# Reshaping a minibinder against a plant ACT-like domain

Our target came from a plant bHLH transcription factor with an ACT-like domain, and this was its sequence: MACKVQKRVVVALRRRLHILRFRTNSNNNNVQHSTFSSYIIAQINSIANSTFLQIQKLKLALETVKREYKNLIATRRCYISLLNNVNKDNKDVKIDKIRAGTFMVKVTCEKGGDKLVSILEAFEDICVNVQQARVSCKNEFSIEAIIVAEDQTLDVTYITQVLLKAIGNQSSEKGSEVLDNFNKL

We started from this 67-residue minibinder: MELLATFRDASTGRPYYIFLREDRPNRLLAVYSDDPPQPGEREYQSGDQRVRVIVDEDGTTVTITVL

Predicted complex (target, then binder):
């Protein structure tokens, strides 16, 4: 997908450069204009080559970030397994992917601590839209939501980690210091 | 910002207010209030967002659906 978009940009640039070369040749019939046209074409080709090299550098950087992301995901899977074993009795986050970009989320935890606010702020931080939510606070706090991510490559493991952090991964000591600074705004 | 629902935390007795953010449609914001929740079904609209909110009889369960 990204490779096809990159090739379309290169083709469009070459087409525009070809049109420019055609107009220059049509307007100039003497030696002075021919030398100027050669200079202009060389400058356009230099810019096109530089742009192409920048695209290749970005492509390589993207591949590097993808690899680092995969390694981070593997590490987070280990942490999530450890956290689930430790926090299983107190907190529960379950996420099912319904289709690309659409998830069914169920969060259950103990009451108190502004859980709804924290969860909604987390949804905003990861740029997901809520299509439906059922919030209950009878015996325990519970939210069931259908969310739609703007980024369709958003992954269940990442959403799970963000929600676990929102409902209790943060210690009260660290969180209170951050909140005090935020309140000065 | 438009009020969508009032929800009551049974453990603290504090009502939650759920608001639709005007600058980010389909995003919900909860704010605490002392006002008690009102049971029933309501529809809200802010801009081009329409939302159905259902609050149960004791005010502890809120269902929100974007239409």

Let's look at the site. The target offered a strand running from Val128 to Cys137, and beside it a helix carrying the hydrophobic Leu116, Val117 and Leu120 and the acidic Glu124. Nearby loops supplied Lys111, Asp114, Lys138 and Glu150. The binder paired its sixth strand with the target's strand through backbone hydrogen bonds, while its first three strands and their loops reached the surrounding residues.

Every structure and every effect on binding here was computed by a prediction model, and none was measured. Each design was built on, and compared with, the best one so far, which I'll call the incumbent.

## 1. R8H/Y16N/R21E

In the starting binder, Arg8 grazed the target's Cys137, Tyr16 rested on Leu116, and Arg21 formed a salt bridge with Glu124. Relative to the incumbent, R8H/Y16N/R21E made an equivalent predicted binder, and we kept the starting sequence.

His8 and Asn16 found no lasting contact, and Glu21 put a negative charge near Glu124. That sounds costly, but the binder's Arg27 picked up a salt bridge to Glu124, which may have compensated.

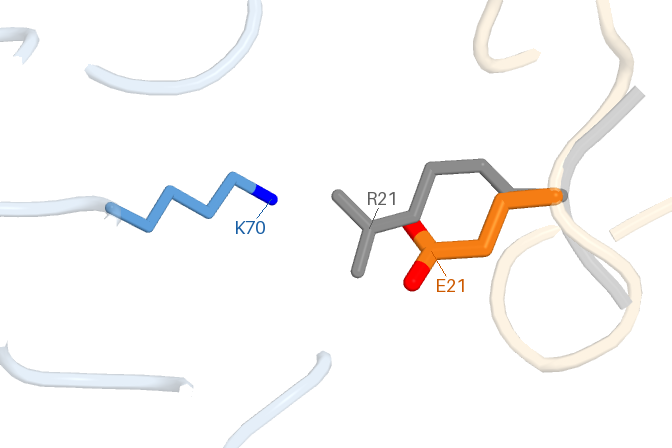
R21E near the target's Lys70, with the old binder laid onto the new pose, the old side chain in gray, the new in orange and target residues in blue. Throughout, dashed lines are the polar contacts of just the one model drawn; the text counts only contacts that most of the models share.

## 2. V62D/I64V/V66I

The binder's Val62, Ile64 and Val66 made backbone hydrogen bonds to the target's Val135, Ala133 and Gln131, respectively. With V62D/I64V/V66I, the binder was predicted to grip the target worse, and the incumbent stayed.

The model could not place this design reliably. Aspartate is a poor strand former and costly to bury, so I would suspect Asp62, though the three replacements were not separated.

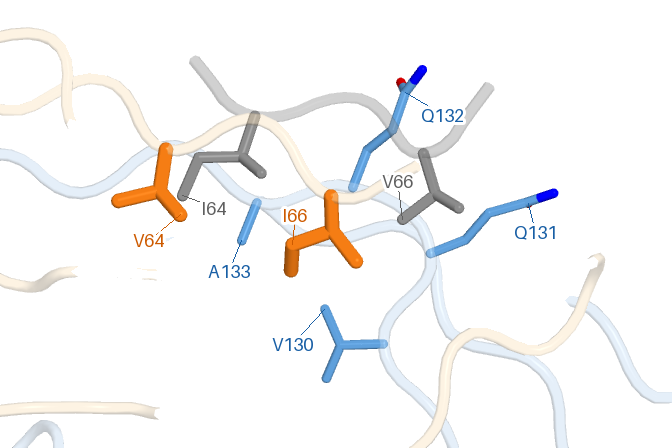
V66I and I64V beside the target's Val130, Gln131, Gln132 and Ala133.

## 3. F7Y/D56W/T60D

Here the binder's Phe7 lay against the target's Val135, Ser136 and Cys137. Asp56 paired with Lys138, and Thr60 touched that lysine while bonding to the backbone of Cys137. The binder with F7Y/D56W/T60D was expected to bind less avidly than the incumbent, so it was dropped.

No dependable arrangement emerged. Tryptophan could not preserve the salt bridge, and the tyrosine hydroxyl may have been unwelcome on a largely nonpolar patch, but we cannot apportion the loss.

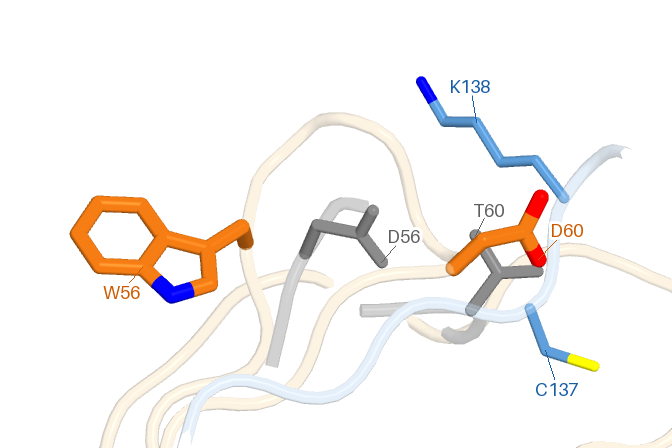
T60D and D56W with the target's Cys137 and Lys138.

## 4. Q49R

Gln49, on the binder's fifth strand, had no consistent contact with the target. With Q49R, predicted binding came out about equal to the incumbent's, which remained in place.

Arginine made no lasting contact either, so the added charge apparently had little to act on.

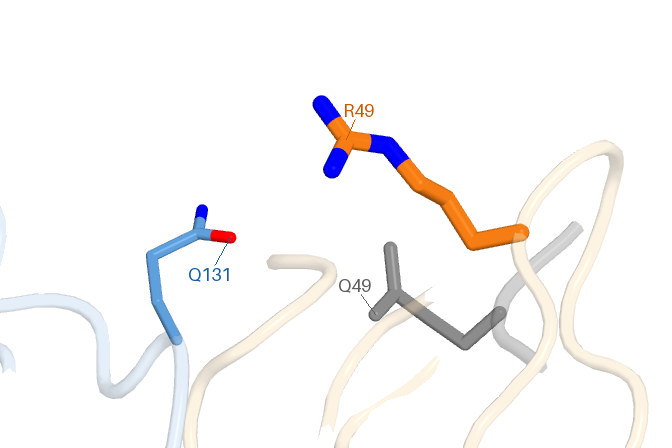
Q49R with the target's Gln131.

## 5. A10D/V66P

The binder's Ala10 sat in a loop, brushing the target's Lys111, Cys137 and Lys138, while Val66 paired with Gln131. The A10D/V66P variant was computed to bind less strongly than the incumbent and was set aside.

Its position on the target was uncertain. Proline has no backbone amide hydrogen to donate, so it could have disrupted the strand pairing, although Asp10 may also have contributed.

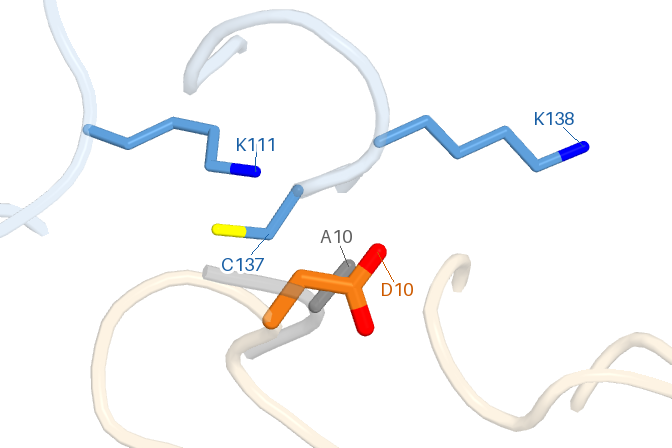
A10D among the target's Lys111, Cys137 and Lys138.

## 6. A10E/Y16H/Q49R

Again we had the binder's Ala10 near the two target lysines, Tyr16 on Leu116, and Gln49 without a partner. Predicted binding by the A10E/Y16H/Q49R variant surpassed the incumbent's, and all three replacements were carried forward.

Glu10 formed a salt bridge with the target's Lys111, and the binder's Arg27 gained one with Glu124. His16 only skimmed Val117, and Arg49 stayed out of contact. Since Q49R alone had changed little, the new charge pairs were a plausible explanation, but Glu10 and His16 were not tested individually.

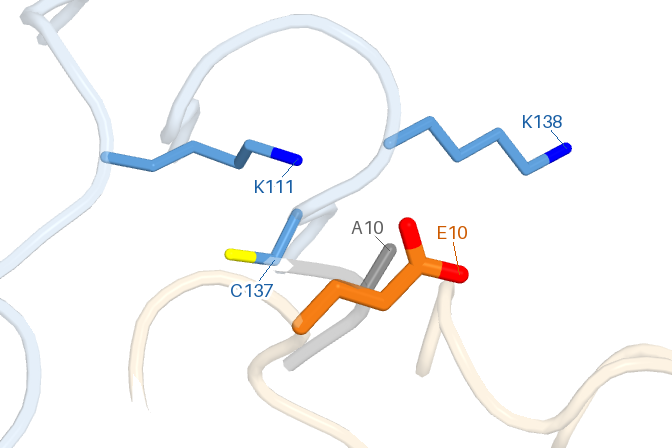
A10E among the target's Lys111, Cys137 and Lys138.

## 7. S11E/V66T

The binder's Ser11 touched the target's Lys111 and hydrogen-bonded to the backbone of Gly112, and Val66 still lay against Gln131. Relative to the incumbent, S11E/V66T made a poorer predicted binder, so neither replacement was kept.

We got no trustworthy model of the complex. Glutamate lacks serine's hydrogen-bond donor, and threonine gives up some of valine's nonpolar surface. Either could have mattered.

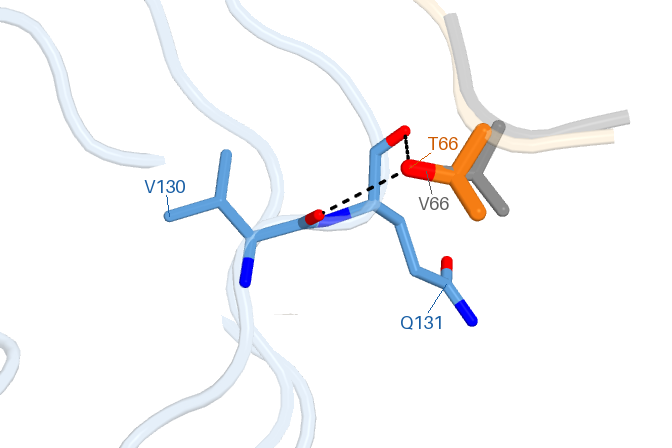
V66T beside the target's Val130 and Gln131.

## 8. I18L

Ile18, on the binder's second strand, had touched the target's Leu116 at the outset but had no persistent contact in the incumbent. With I18L, the modelled binder gripped the target worse, and isoleucine stayed.

The docking became uncertain, and the contacts don't tell us why. Perhaps isoleucine, which favors strands more than leucine does, supported the binder's own sheet.

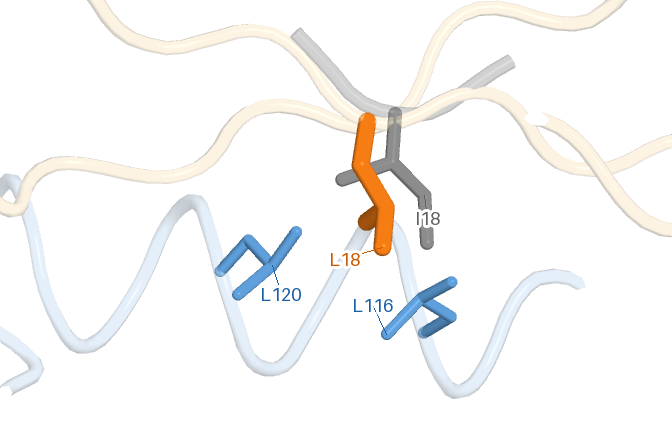
I18L near the target's Leu116 and Leu120, with the variant laid onto the earlier design's pose.

## 9. L20A/N26Q/V66Y

The binder's Leu20 had no regular target partner. Asn26 leaned on the target's Asn129 and shared a backbone hydrogen bond with Val130, and Val66 paired with Gln131. The binder with L20A/N26Q/V66Y was expected to bind more avidly than the incumbent, and it took over.

Gln26 kept the old contacts and added hydrogen bonds to Gln131 and the backbone of Val130. Tyr66 maintained the strand pairing, added a hydrogen bond to Gln131 and extended its packing to Val130. Ala20 remained uninvolved, and the binder's Arg24 lost its salt bridge to Glu124. The longer side chains at 26 and 66 probably covered this end of the target strand better, though neither can claim the gain alone.

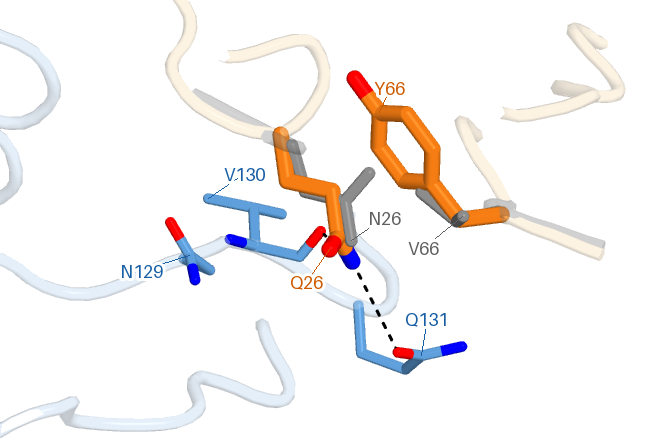
N26Q and V66Y around the target's Asn129, Val130 and Gln131.

## 10. Y17E

Tyr17, on the binder's second strand, did not regularly touch the target. With Y17E, computed binding came out about level with the incumbent's, and we retained tyrosine.

Glutamate found no partner either. Distance from the target probably explained why so big a chemical change was tolerated.

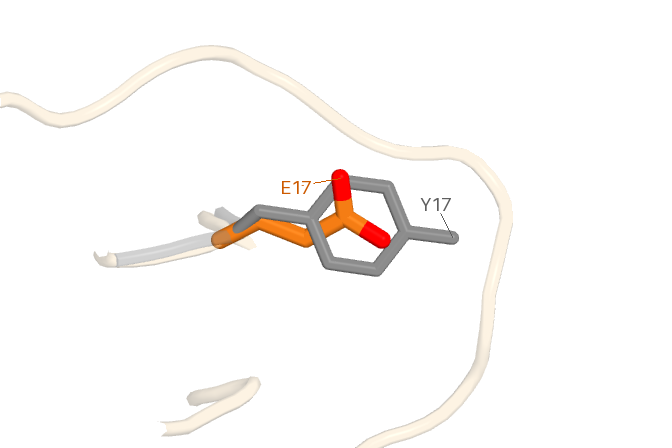
Y17E, with no target residue close enough to be drawn.

## 11. R8K

Arg8, on the binder's first strand, made only glancing contact with the target's Cys137. The R8K variant was predicted to bind about as strongly as the incumbent, which held its place.

Lysine kept both the charge and the glancing contact. Together with the earlier histidine, this suggested an undemanding position.

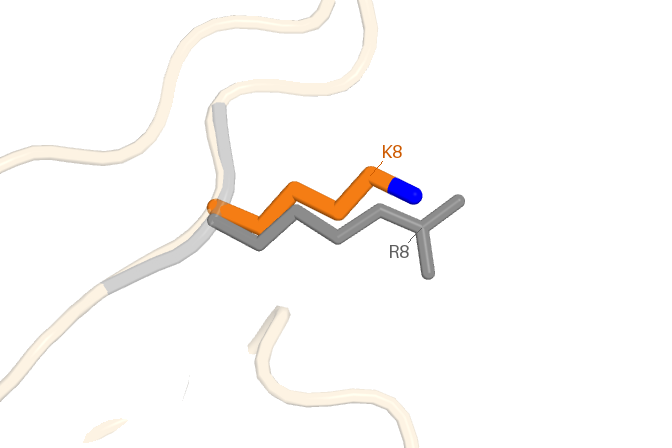
R8K, with no target residue near enough to be shown.

## 12. F7K

Next door, the binder's Phe7 now touched the target's Leu116, Val135, Ser136 and Cys137, spanning helix and strand. Predicted binding by the F7K variant trailed far behind the incumbent's, and phenylalanine stayed.

The model no longer settled on a bound position. With only one replacement, we could assign the loss, and the likely reason was that a flexible, charged chain had displaced a ring suited to this hydrophobic patch. The earlier design containing the more polar Tyr7 fitted that reading.

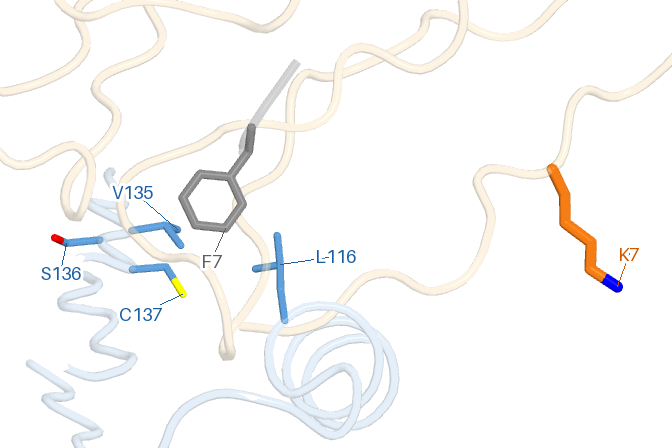
F7K against the target's Leu116, Val135, Ser136 and Cys137, with the variant laid onto the earlier design's pose.

## 13. L29Y

Leu29, on the binder's third strand, only just reached the target's Leu120. Relative to the incumbent, L29Y made a better predicted binder, and it was carried forward.

Tyr29 lay against the target's Glu124 and hydrogen-bonded to it, while the binder's Arg21 lost its salt bridge there. Tyrosine seemed to suit this part of the helix by offering both a ring for packing and a hydroxyl for the carboxylate.

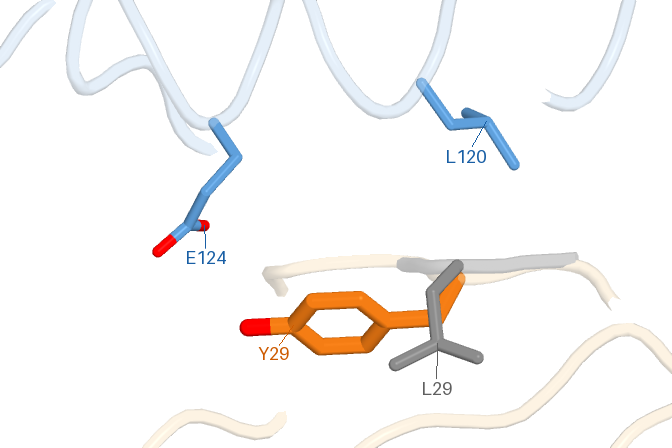
L29Y beside the target's Leu120 and Glu124.

## 14. E10R/S11D

The binder's Glu10 was paired with the target's Lys111, and Ser11 touched that lysine and bonded to the backbone of Gly112. With E10R/S11D, the binder was predicted to grip the target worse, so the incumbent stood.

Yet new contacts appeared. Arg10 made a backbone hydrogen bond with Cys137, touched Lys138 and bonded to Asn139, while the binder's Asp11 and Asp9 formed salt bridges with Lys111. In exchange, the serine's bond to Gly112 went, as did contacts from the binder's Phe7 to Ser136 and Gln26 to Val130. A positive charge near two lysines may have hurt, but the contacts did not clearly explain the result.

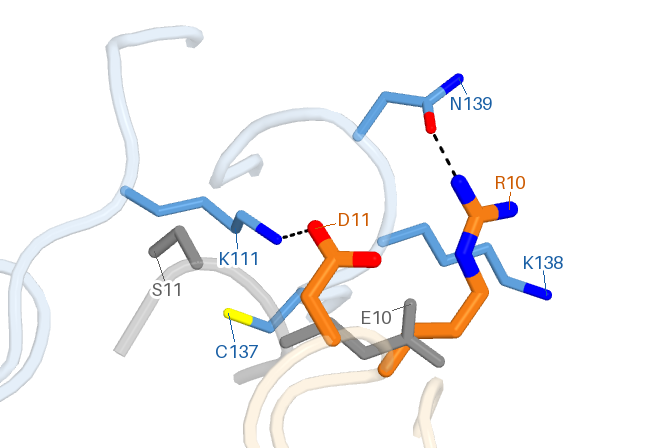
E10R and S11D with the target's Lys111, Cys137, Lys138 and Asn139, the old binder laid onto the new pose.

## 15. L28A/T60P/V62I

The binder's Leu28 nestled against the target's Leu120 and Val130, while Thr60 and Val62 bonded to the backbones of Cys137 and Val135. The binder with L28A/T60P/V62I was expected to bind far less avidly than the incumbent and was discarded.

No convincing complex was found. Alanine probably left a hydrophobic gap, and proline could have broken the backbone pairing. The milder change to Ile62 could not be judged separately.

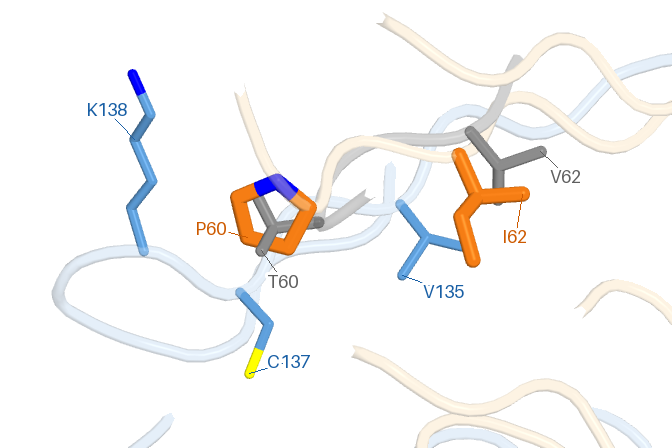
T60P and V62I along the target's Val135, Cys137 and Lys138.

## 16. I64Y

Ile64 sat midway along the binder's pairing strand, bonded to the backbone of the target's Ala133. With I64Y, predicted binding came out far weaker than for the incumbent, which we kept.

The model could not dock this variant with any certainty. Tyrosine had been accommodated at the strand's end, at position 66, but here its bulk may have crowded the interface or the binder's core.

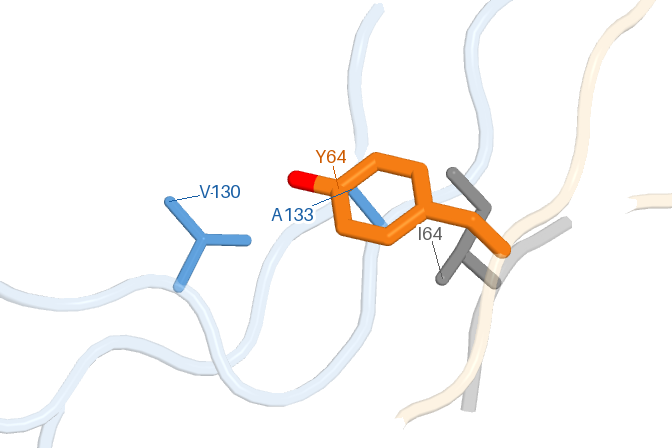
I64Y next to the target's Val130 and Ala133.

## 17. P15S/S46V

Neither Pro15, on the binder's second strand, nor Ser46, on its fourth, had a stable target contact. The P15S/S46V variant was computed to bind far more strongly than the incumbent and replaced it.

The new residues made no such contact either, but things shifted elsewhere. The binder's Glu10 gave up its salt bridge with Lys111, bonded to the backbone of Cys137 and touched Lys138, and the binder's Asp58 formed a salt bridge with Lys138. Both replacements put in residues more at home in a strand, so they may have steadied the binder's sheet. That remained an inference, and their shares were unknown.

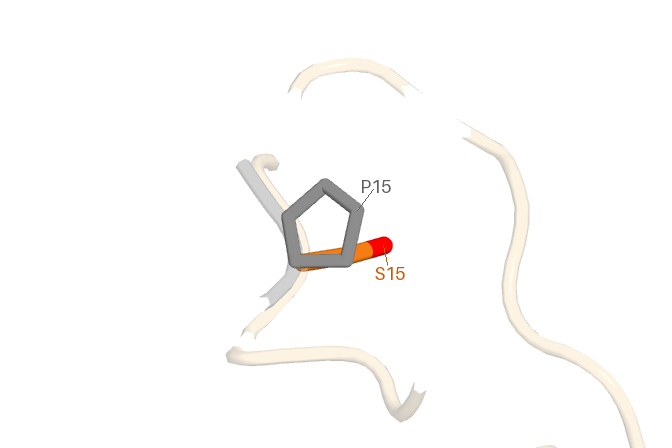
P15S, with no target residue within drawing range.

## What this target wants

That design was the best overall, with a confidently modelled interface and far stronger predicted binding than the start. It carried A10E/P15S/Y16H/L20A/N26Q/L29Y/S46V/Q49R/V66Y.

Here is its sequence: MELLATFRDESTGRSHYIFAREDRPQRLYAVYSDDPPQPGEREYQVGDRRVRVIVDEDGTTVTITYL

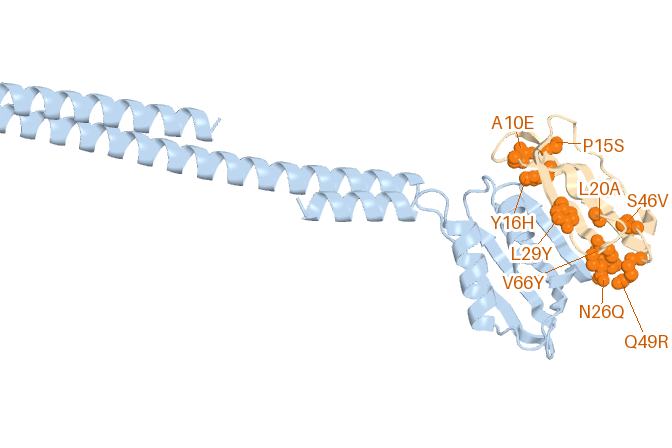
The whole final complex, with the target in pale blue, the binder in pale orange and side chains that differ from the start as orange spheres.

The predictions favored an unbroken backbone pairing, from binder positions 60, 62, 64 and 66 to the target's Cys137, Val135, Ala133 and Gln131. The best design used compact, branched side chains at the first three and tyrosine at the end. Beside that seam, it covered the target's Leu116, Leu120, Val130 and Val135 with the hydrophobic Phe7, Leu28 and Ala30.

Around the rim, the predictions favored matched polar groups on the binder: Tyr29 for the target's Glu124, Arg27 for Glu124 and Glu150, Gln26 for Val130 and Gln131, and the acidic Glu10 and Asp58 near Lys138. Binder positions 8, 17 and 49 tolerated the changes tried.

They disfavored lysine at 7, leucine at 18 and tyrosine at 64, and, in combined replacements, proline or aspartate along the pairing segment. They also favored attention to the binder's own strands, since the largest predicted gain came from positions with no lasting target contact.